Reading the interface of a minibinder for gamma-glutamylcyclotransferase

A tyrosine flanked by two glutamates marks this site on gamma-glutamylcyclotransferase from Oscillospiraceae, the target of a 65-residue minibinder. All structures and outcomes here are computed, and none has been checked by experiment.

Target sequence: MSFYIAYGSNLNLEQMALRCPGAKPAGAGALSGYRLAFRGAARGYYLTLLPKPEGSVPIGIWEVTPENLEKLEEYEGYPEFYYKTELDVSFKDSSTGESRRERALIYIMRESYGPGAPTEEYYQGCLEGFRSFGLDTAGLEEAYREVTD

Starting binder: MKFEDLSPDLQRRLLDIVREFPGVSPKSRPFDYPMELFAGEFREAGVPFRPYTPEAKEFVKELMQ

Co-folded model of the target and the binder:
């Protein structure tokens, strides 16, 4: 098992159970220095992180299997759509309530993609995920307004 | 639910979506996009359809073949 950082639709418990059978929610935290944004191209718009020095993005942490890692790589279209990296992240363990610090995998969309609106289904799925992990939705709502107003 | 049981209008709208997305892997994020478009058409028609379920993915996958 290893740790994976989700900040979009992979926070959605039902969707993640289908994508990565056996993955387990581990907790919730935040990433400093980023903001949420919807970006993509003709085949859809999805969440990513953009640099913002004063920004903070709420996140969920998953425990994932080696098989889950292979499925995530395929799902994210690595390396052409999203790239991946590892970060040291602090989060509140959902089972114990205690703070943990772990090295975790994250996917970030390549910078060549531009802004645009997701489908309502994608956005609602992300909202469900945020709620399931107890995450504040303000940043997600702001990102959505930037591409729908 | 089966495709043949849907109204002719809904059938046509779904096939229009299928025509736009040939060759997309059902394991990839781009496959979610036609499924999301399906959900929009079902919603407009007042027919139940829950995206991101095994049943929804199978329904979309069979039409995409």
């Amino acid at each position: 098992m290893s740790f994976y950082i989700a900040y979009g639709s992979n926070l959605n418990l039902e969707q993640m159970a289908l994508r990565c059978p056996g993955a387990k929610p581990a907790g919730a935290g935040a990433l400093s220095g980023y903001r949420l944004a919807f970006r993509g191209a003709a085949r859809g718009y999805y969440l990513t992180l953009l640099p913002k020095p004063e920004g903070s993005v709420p996140i969920g942490i998953w425990e994932v299997t080696p098989e889950n890692l292979e499925k995530l790589e395929e799902y994210e279209g690595y390396p052409e759509f999203y790239y991946k990296t590892e970060l040291d992240v602090s989060f509140k363990d959902s089972s114990t309530g205690e703070s943990r610090r772990e090295r975790a995998l994250i996917y970030i969309m390549r910078e060549s993609y531009g802004p645009g609106a997701p489908t309502e289904e994608y956005y609602q799925g992300c909202l469900e995920g945020f709620r399931s992990f107890g995450l504040d939705t303000a940043g997600l709502e702001e990102a959505y307004r930037e591409v729908t107003d | 639910m089966k495709f043949e049981d849907l109204s002719p209008d809904l059938q046509r709208r779904l096939l229009d979506i299928v025509r736009e997305f040939p060759g997309v892997s059902p394991k990839s994020r781009p496959f979610d996009y036609p499924m999301e478009l399906f959900a929009g058409e079902f919603r407009e028609a007042g027919v139940p359809f829950r995206p991101y379920t095994p049943e929804a993915k199978e329904f979309v996958k069979e039409l995409m073949q």

Each step tests one binder mutation against the current lead, initially the starting design. A mutation is carried forward only when it produces a new lead.

What does Arg29→Ser do in the binder's second helix? It is predicted to bind far worse. Arginine lies against the target's Tyr46, Tyr75, Phe81 and Tyr82, forms a salt bridge with Glu76, and shares a backbone hydrogen bond with Tyr75. Serine has neither the reach nor the charge, which may be why no reliable pose emerges.

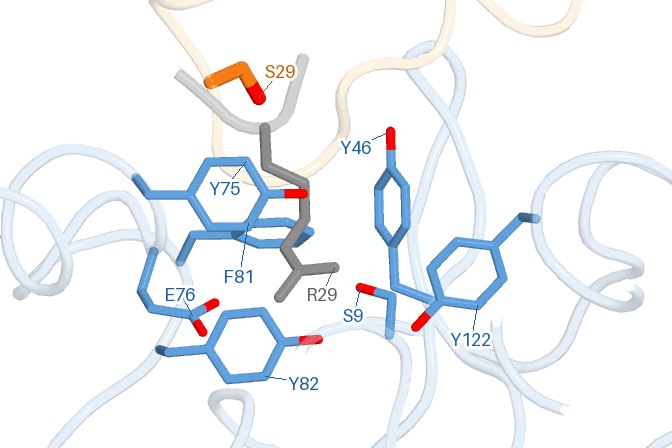
Arg29→Ser overlaid on the lead's pose near target Tyr46, Tyr75 and Glu76, with the old side chain gray, the new one orange and target residues blue. Only one of the repeated predictions is pictured each time, with dashes for its possible hydrogen bonds; only those that persist from model to model count as bonds in the text.

How does Tyr33→Glu fare in the same helix? It comes out far behind in the prediction, with no dependable placement. The tyrosine rests on the target's Arg43, Gly44 and Thr119. Glutamate might seem a natural partner for that arginine, but it probably cannot replace the broad ring.

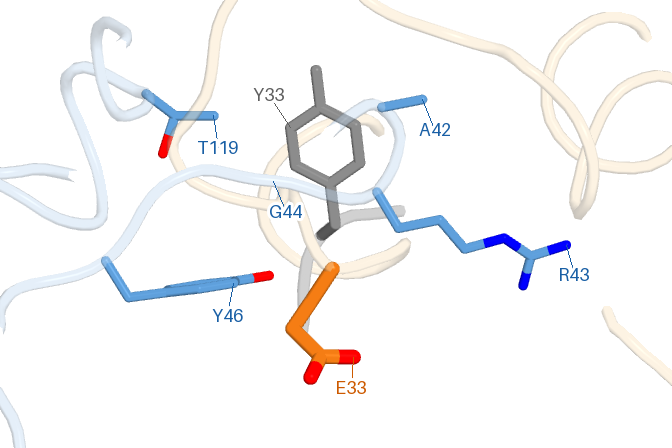
Tyr33→Glu overlaid on the lead's pose near target Arg43, Gly44 and Thr119.

What happens when Lys27→Asp reverses a charge in a binder loop? The variant is predicted to bind better and becomes the current lead. Both side chains touch the target's Glu74, and aspartate brings a like charge close to it. That would normally repel, so the contacts do not explain the gain.

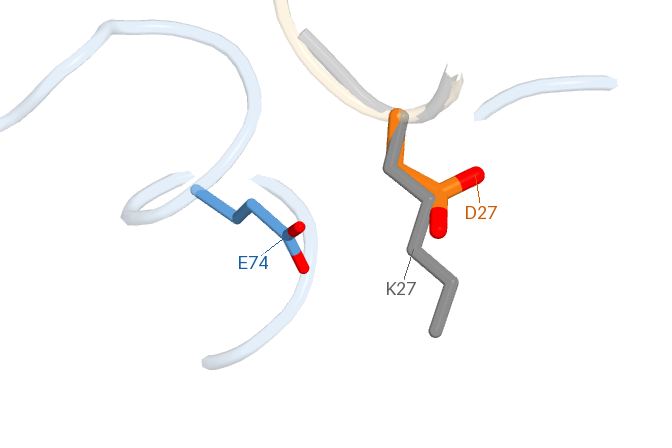
Lys27→Asp beside target Glu74.

And the reversal Arg50→Glu, in a later loop? This mutation is predicted to weaken binding. Arginine forms a salt bridge with the target's Glu14, whereas glutamate makes no lasting contact. Losing the pair of opposite charges is the likely cost.

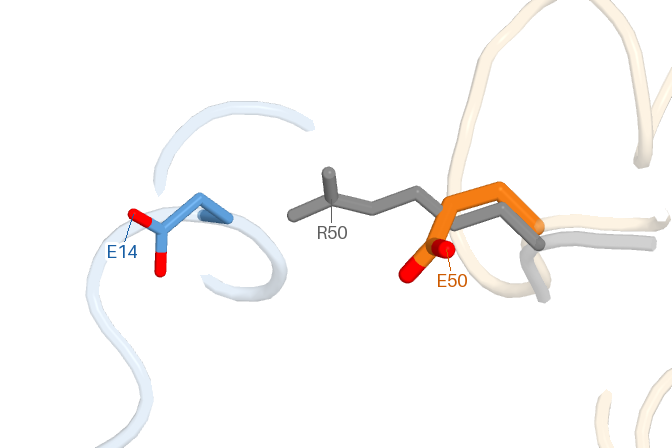
Arg50→Glu near target Glu14.

What follows from Asp32→Gln in the second helix? The result is inferior by the score. Aspartate pairs with the target's Arg19 while touching and hydrogen bonding to Tyr75. Neutral glutamine keeps both Tyr75 interactions and reaches Tyr46, but this apparently fails to repay the lost salt bridge.

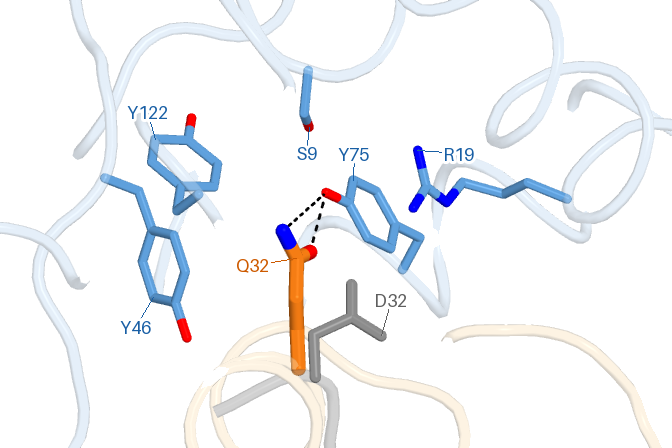
Asp32→Gln among target Arg19, Tyr46 and Tyr75.

How does the loop respond to Ser28→Phe? The mutation is predicted to be very damaging. Serine only grazes the target's Glu74 and Tyr75, and with phenylalanine the binder finds no convincing pose. A large ring may simply lack room here.

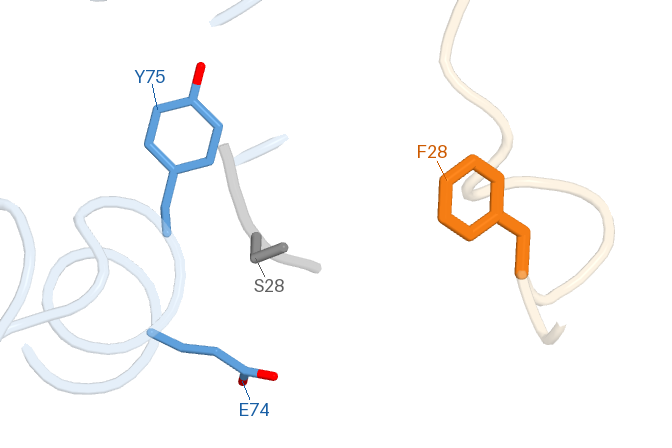
Ser28→Phe overlaid on the lead's pose near target Glu74 and Tyr75.

What about Pro22→Leu, earlier in that loop? It is predicted to weaken binding sharply, leaving the pose uncertain. Proline just brushes the target's Arg43, so direct contact explains little. Its ring restricts the backbone and may hold the loop in shape.

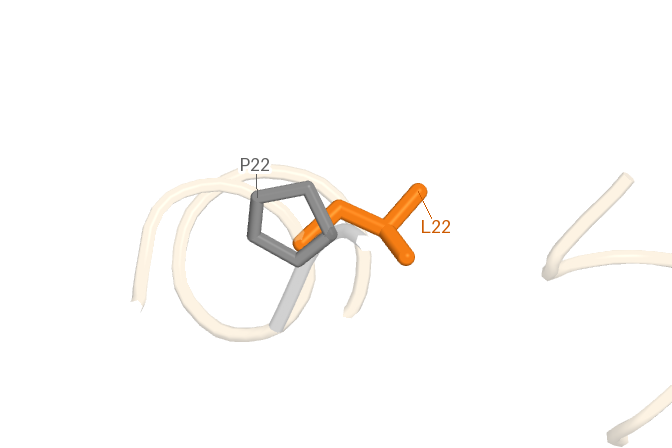
Pro22→Leu overlaid on the lead's pose.

Where does Arg29→Tyr leave the design? It comes out behind in the prediction, again without a trustworthy pose. A ring could in principle join the target's aromatic cluster, but it cannot reproduce arginine's salt bridge with Glu76.

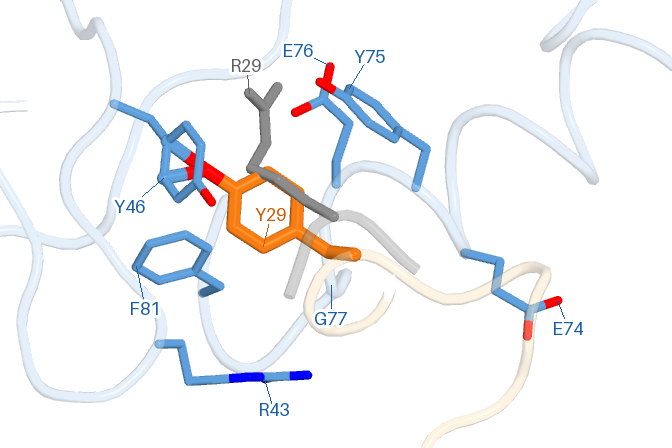
Arg29→Tyr near target Tyr46, Tyr75, Glu76 and Phe81.

What does Arg29→Leu do at the same spot? It is predicted to bind much worse, and its placement is also unresolved. With small, aromatic and aliphatic replacements all behind, the target seems to favor arginine's combination of length and positive charge.

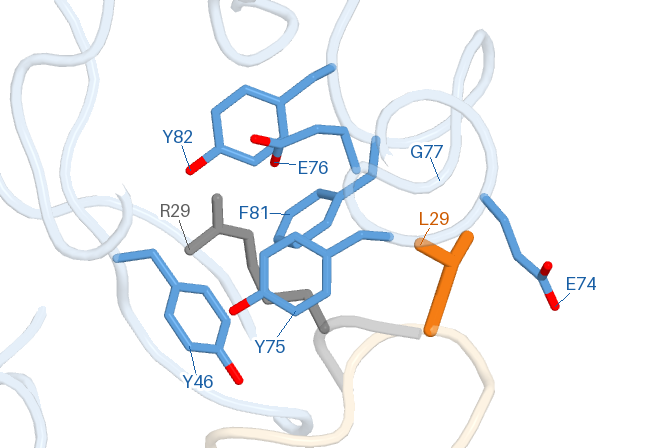
Arg29→Leu overlaid on the lead's pose near target Tyr46, Tyr75 and Glu76.

How does Ser25→Asn play out in the loop? It is predicted to strengthen binding, and this variant takes over as the current lead. Both residues hydrogen bond to the target's Glu74. Elsewhere, binder Arg29 gains a hydrogen bond to target Ser9 and loses touch with Phe81, while binder Pro54 settles against target Leu18. The longer amide may seat the loop slightly differently.

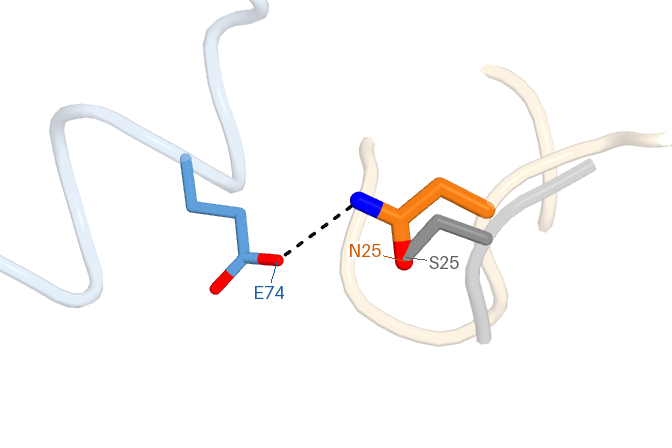
Ser25→Asn beside target Glu74.

What is the effect of Glu36→Met in the second helix? The variant is far inferior by the score. Methionine still lies against the target's Thr119, Glu121 and Tyr122, but drops glutamate's hydrogen bond to Thr119. Binder Arg29 also loses its bond to Ser9, while binder Tyr52 picks up target Leu18. Packing alone appears insufficient at position 36.

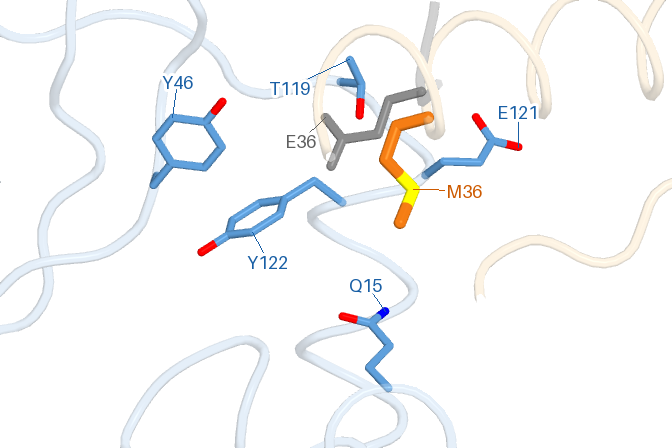
Glu36→Met against target Thr119, Glu121 and Tyr122.

How does Asp32→Ile compare with the current lead? The prediction puts it far behind. Isoleucine still touches the target's Tyr75 but gives up both the hydrogen bond to it and the Arg19 salt bridge, and binder Arg29 lets go of Ser9. Glutamine kept the Tyr75 bond and suffered less, which suggests that both polar interactions count.

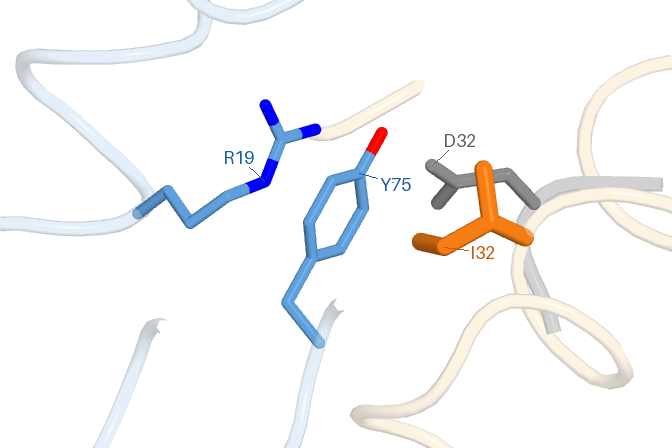
Asp32→Ile beside target Arg19 and Tyr75.

What comes of the binder's Arg43→Leu, further along that helix? It is predicted to be highly damaging, and no credible pose remains. Arginine forms a salt bridge with the target's Glu121, next to Glu120. A short, nonpolar side chain presumably offers these acids little.

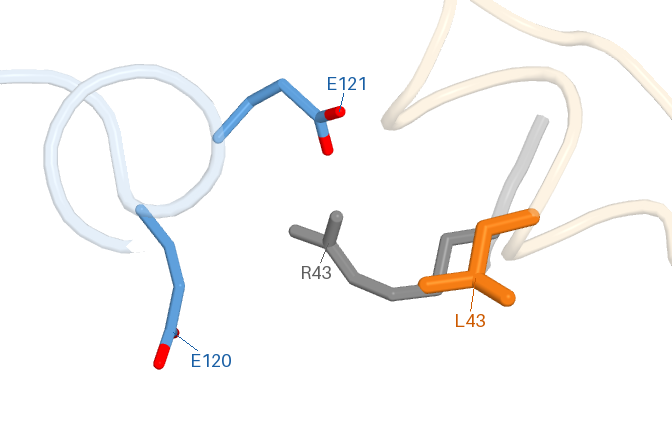
Binder Arg43→Leu near target Glu120 and Glu121.

What does the loop make of Pro22→Asn? The variant is predicted to bind far worse and cannot be placed with confidence. In the current lead, proline's backbone hydrogen bonds to the target's Arg43. Asparagine and leucine have the same backbone carbonyl, so their shared result points toward proline's rigidity.

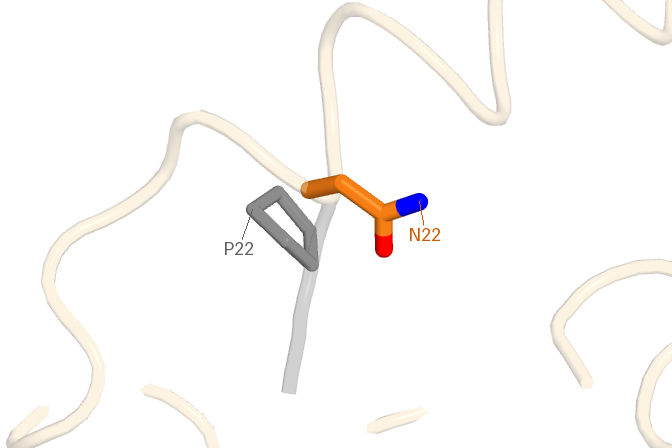
Pro22→Asn overlaid on the lead's pose.

What happens when Tyr33→Phe removes a single hydroxyl? It is predicted to weaken binding greatly. The ring still rests on the target's Arg43, Gly44 and Thr119, although binder Arg29 loses its bond to Ser9. The hydroxyl seems to matter, but the contacts do not reveal why.

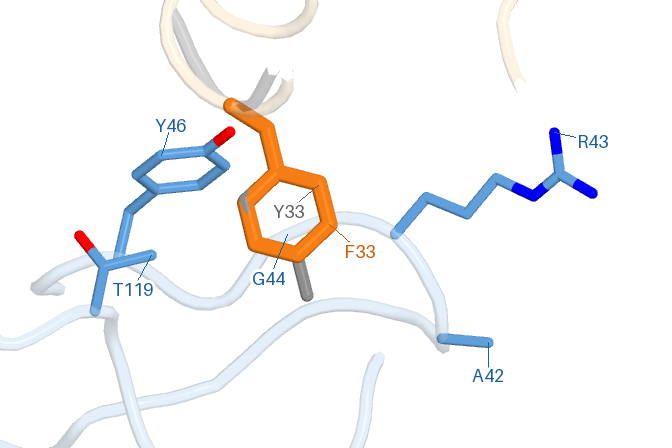
Tyr33→Phe against target Arg43, Gly44 and Thr119.

How does Asn25→Met turn out? It falls far behind in the prediction. Asparagine's hydrogen bond to the target's Glu74 disappears, and methionine finds no stable partner. Binder Asp27 also leaves Glu74, and binder Arg29 trades Ser9 for Phe81. Serine and asparagine can both donate a hydrogen bond, which probably anchors this loop.

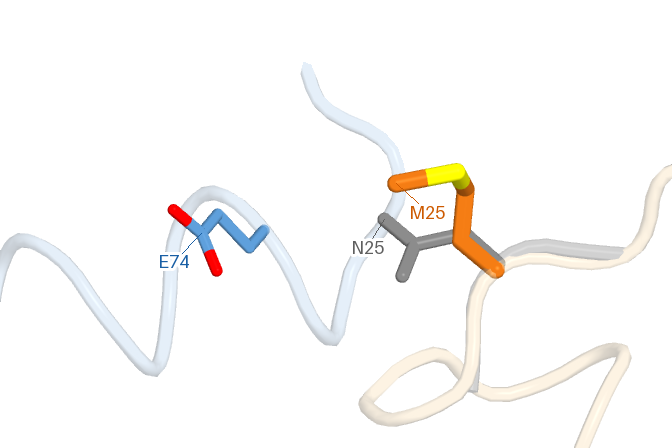
Asn25→Met near target Glu74.

What does Pro34→Val do within the second helix? It is predicted to be strongly advantageous and gives the new current lead. Neither residue makes a sustained target contact, but binder Asp27 gains a salt bridge with target Lys71, and binder Arg29 regains Phe81. Valine restores the backbone NH that proline lacks, perhaps letting the helix sit better. Arg29 loses its Ser9 bond here too, so that loss alone is unlikely to explain the earlier setbacks.

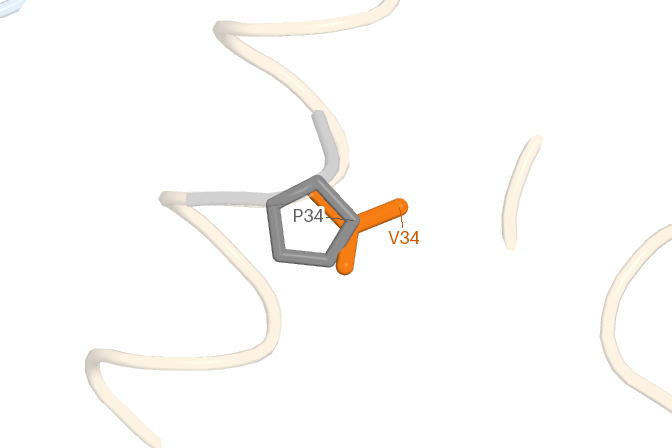
Pro34→Val in the binder.

And what of Asp27→Ala in the loop? It is predicted to be tolerated, with about the same result, so aspartate stays. Alanine still touches the target's Glu74 but sheds both the Lys71 salt bridge and the like-charge encounter. These effects may cancel, or the earlier gain here may have come mainly from removing lysine.

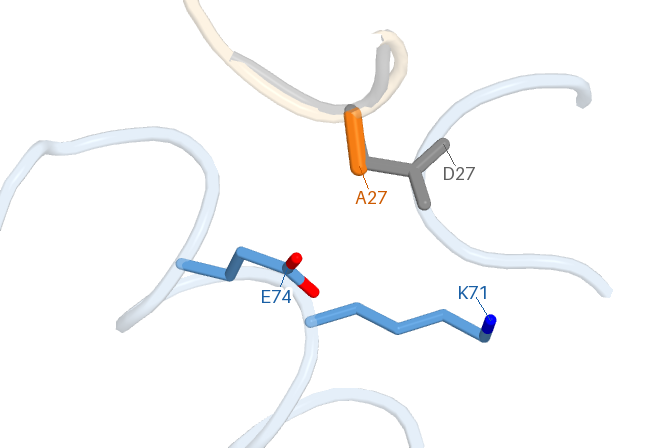
Asp27→Ala near target Lys71 and Glu74.

The best design overall carries Ser25→Asn + Lys27→Asp + Pro34→Val. It is predicted to bind far better than the start, with a confidently modelled interface.

Final binder: MKFEDLSPDLQRRLLDIVREFPGVNPDSRPFDYVMELFAGEFREAGVPFRPYTPEAKEFVKELMQ

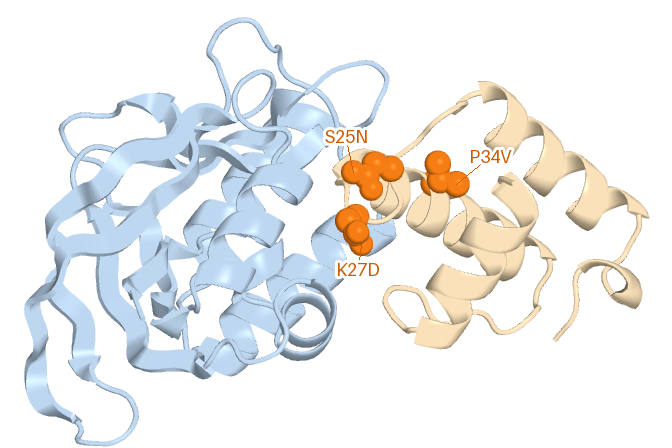
The final complex, with the target pale blue, the binder pale orange and side chains that differ from the start shown as orange spheres.

So what does this target want? The predictions favor an interface carried by the binder's second helix. Position 29 calls for arginine among the target's aromatic rings and opposite Glu76, and position 32 for aspartate facing Arg19 and Tyr75. Position 33 prefers tyrosine, hydroxyl included, while position 36 prefers glutamate bonded to Thr119. Binder arginines at 43 and 50 suit the target's Glu120/Glu121 pair and Glu14, respectively.

In support, the predictions favor proline at binder position 22, a hydrogen-bond donor such as asparagine at 25, aspartate or alanine over lysine at 27, and valine over proline at 34. They argue against a bulky ring at 28, against reversing the charge at 50, and against trading the polar anchors for nonpolar side chains, even where the packing survives.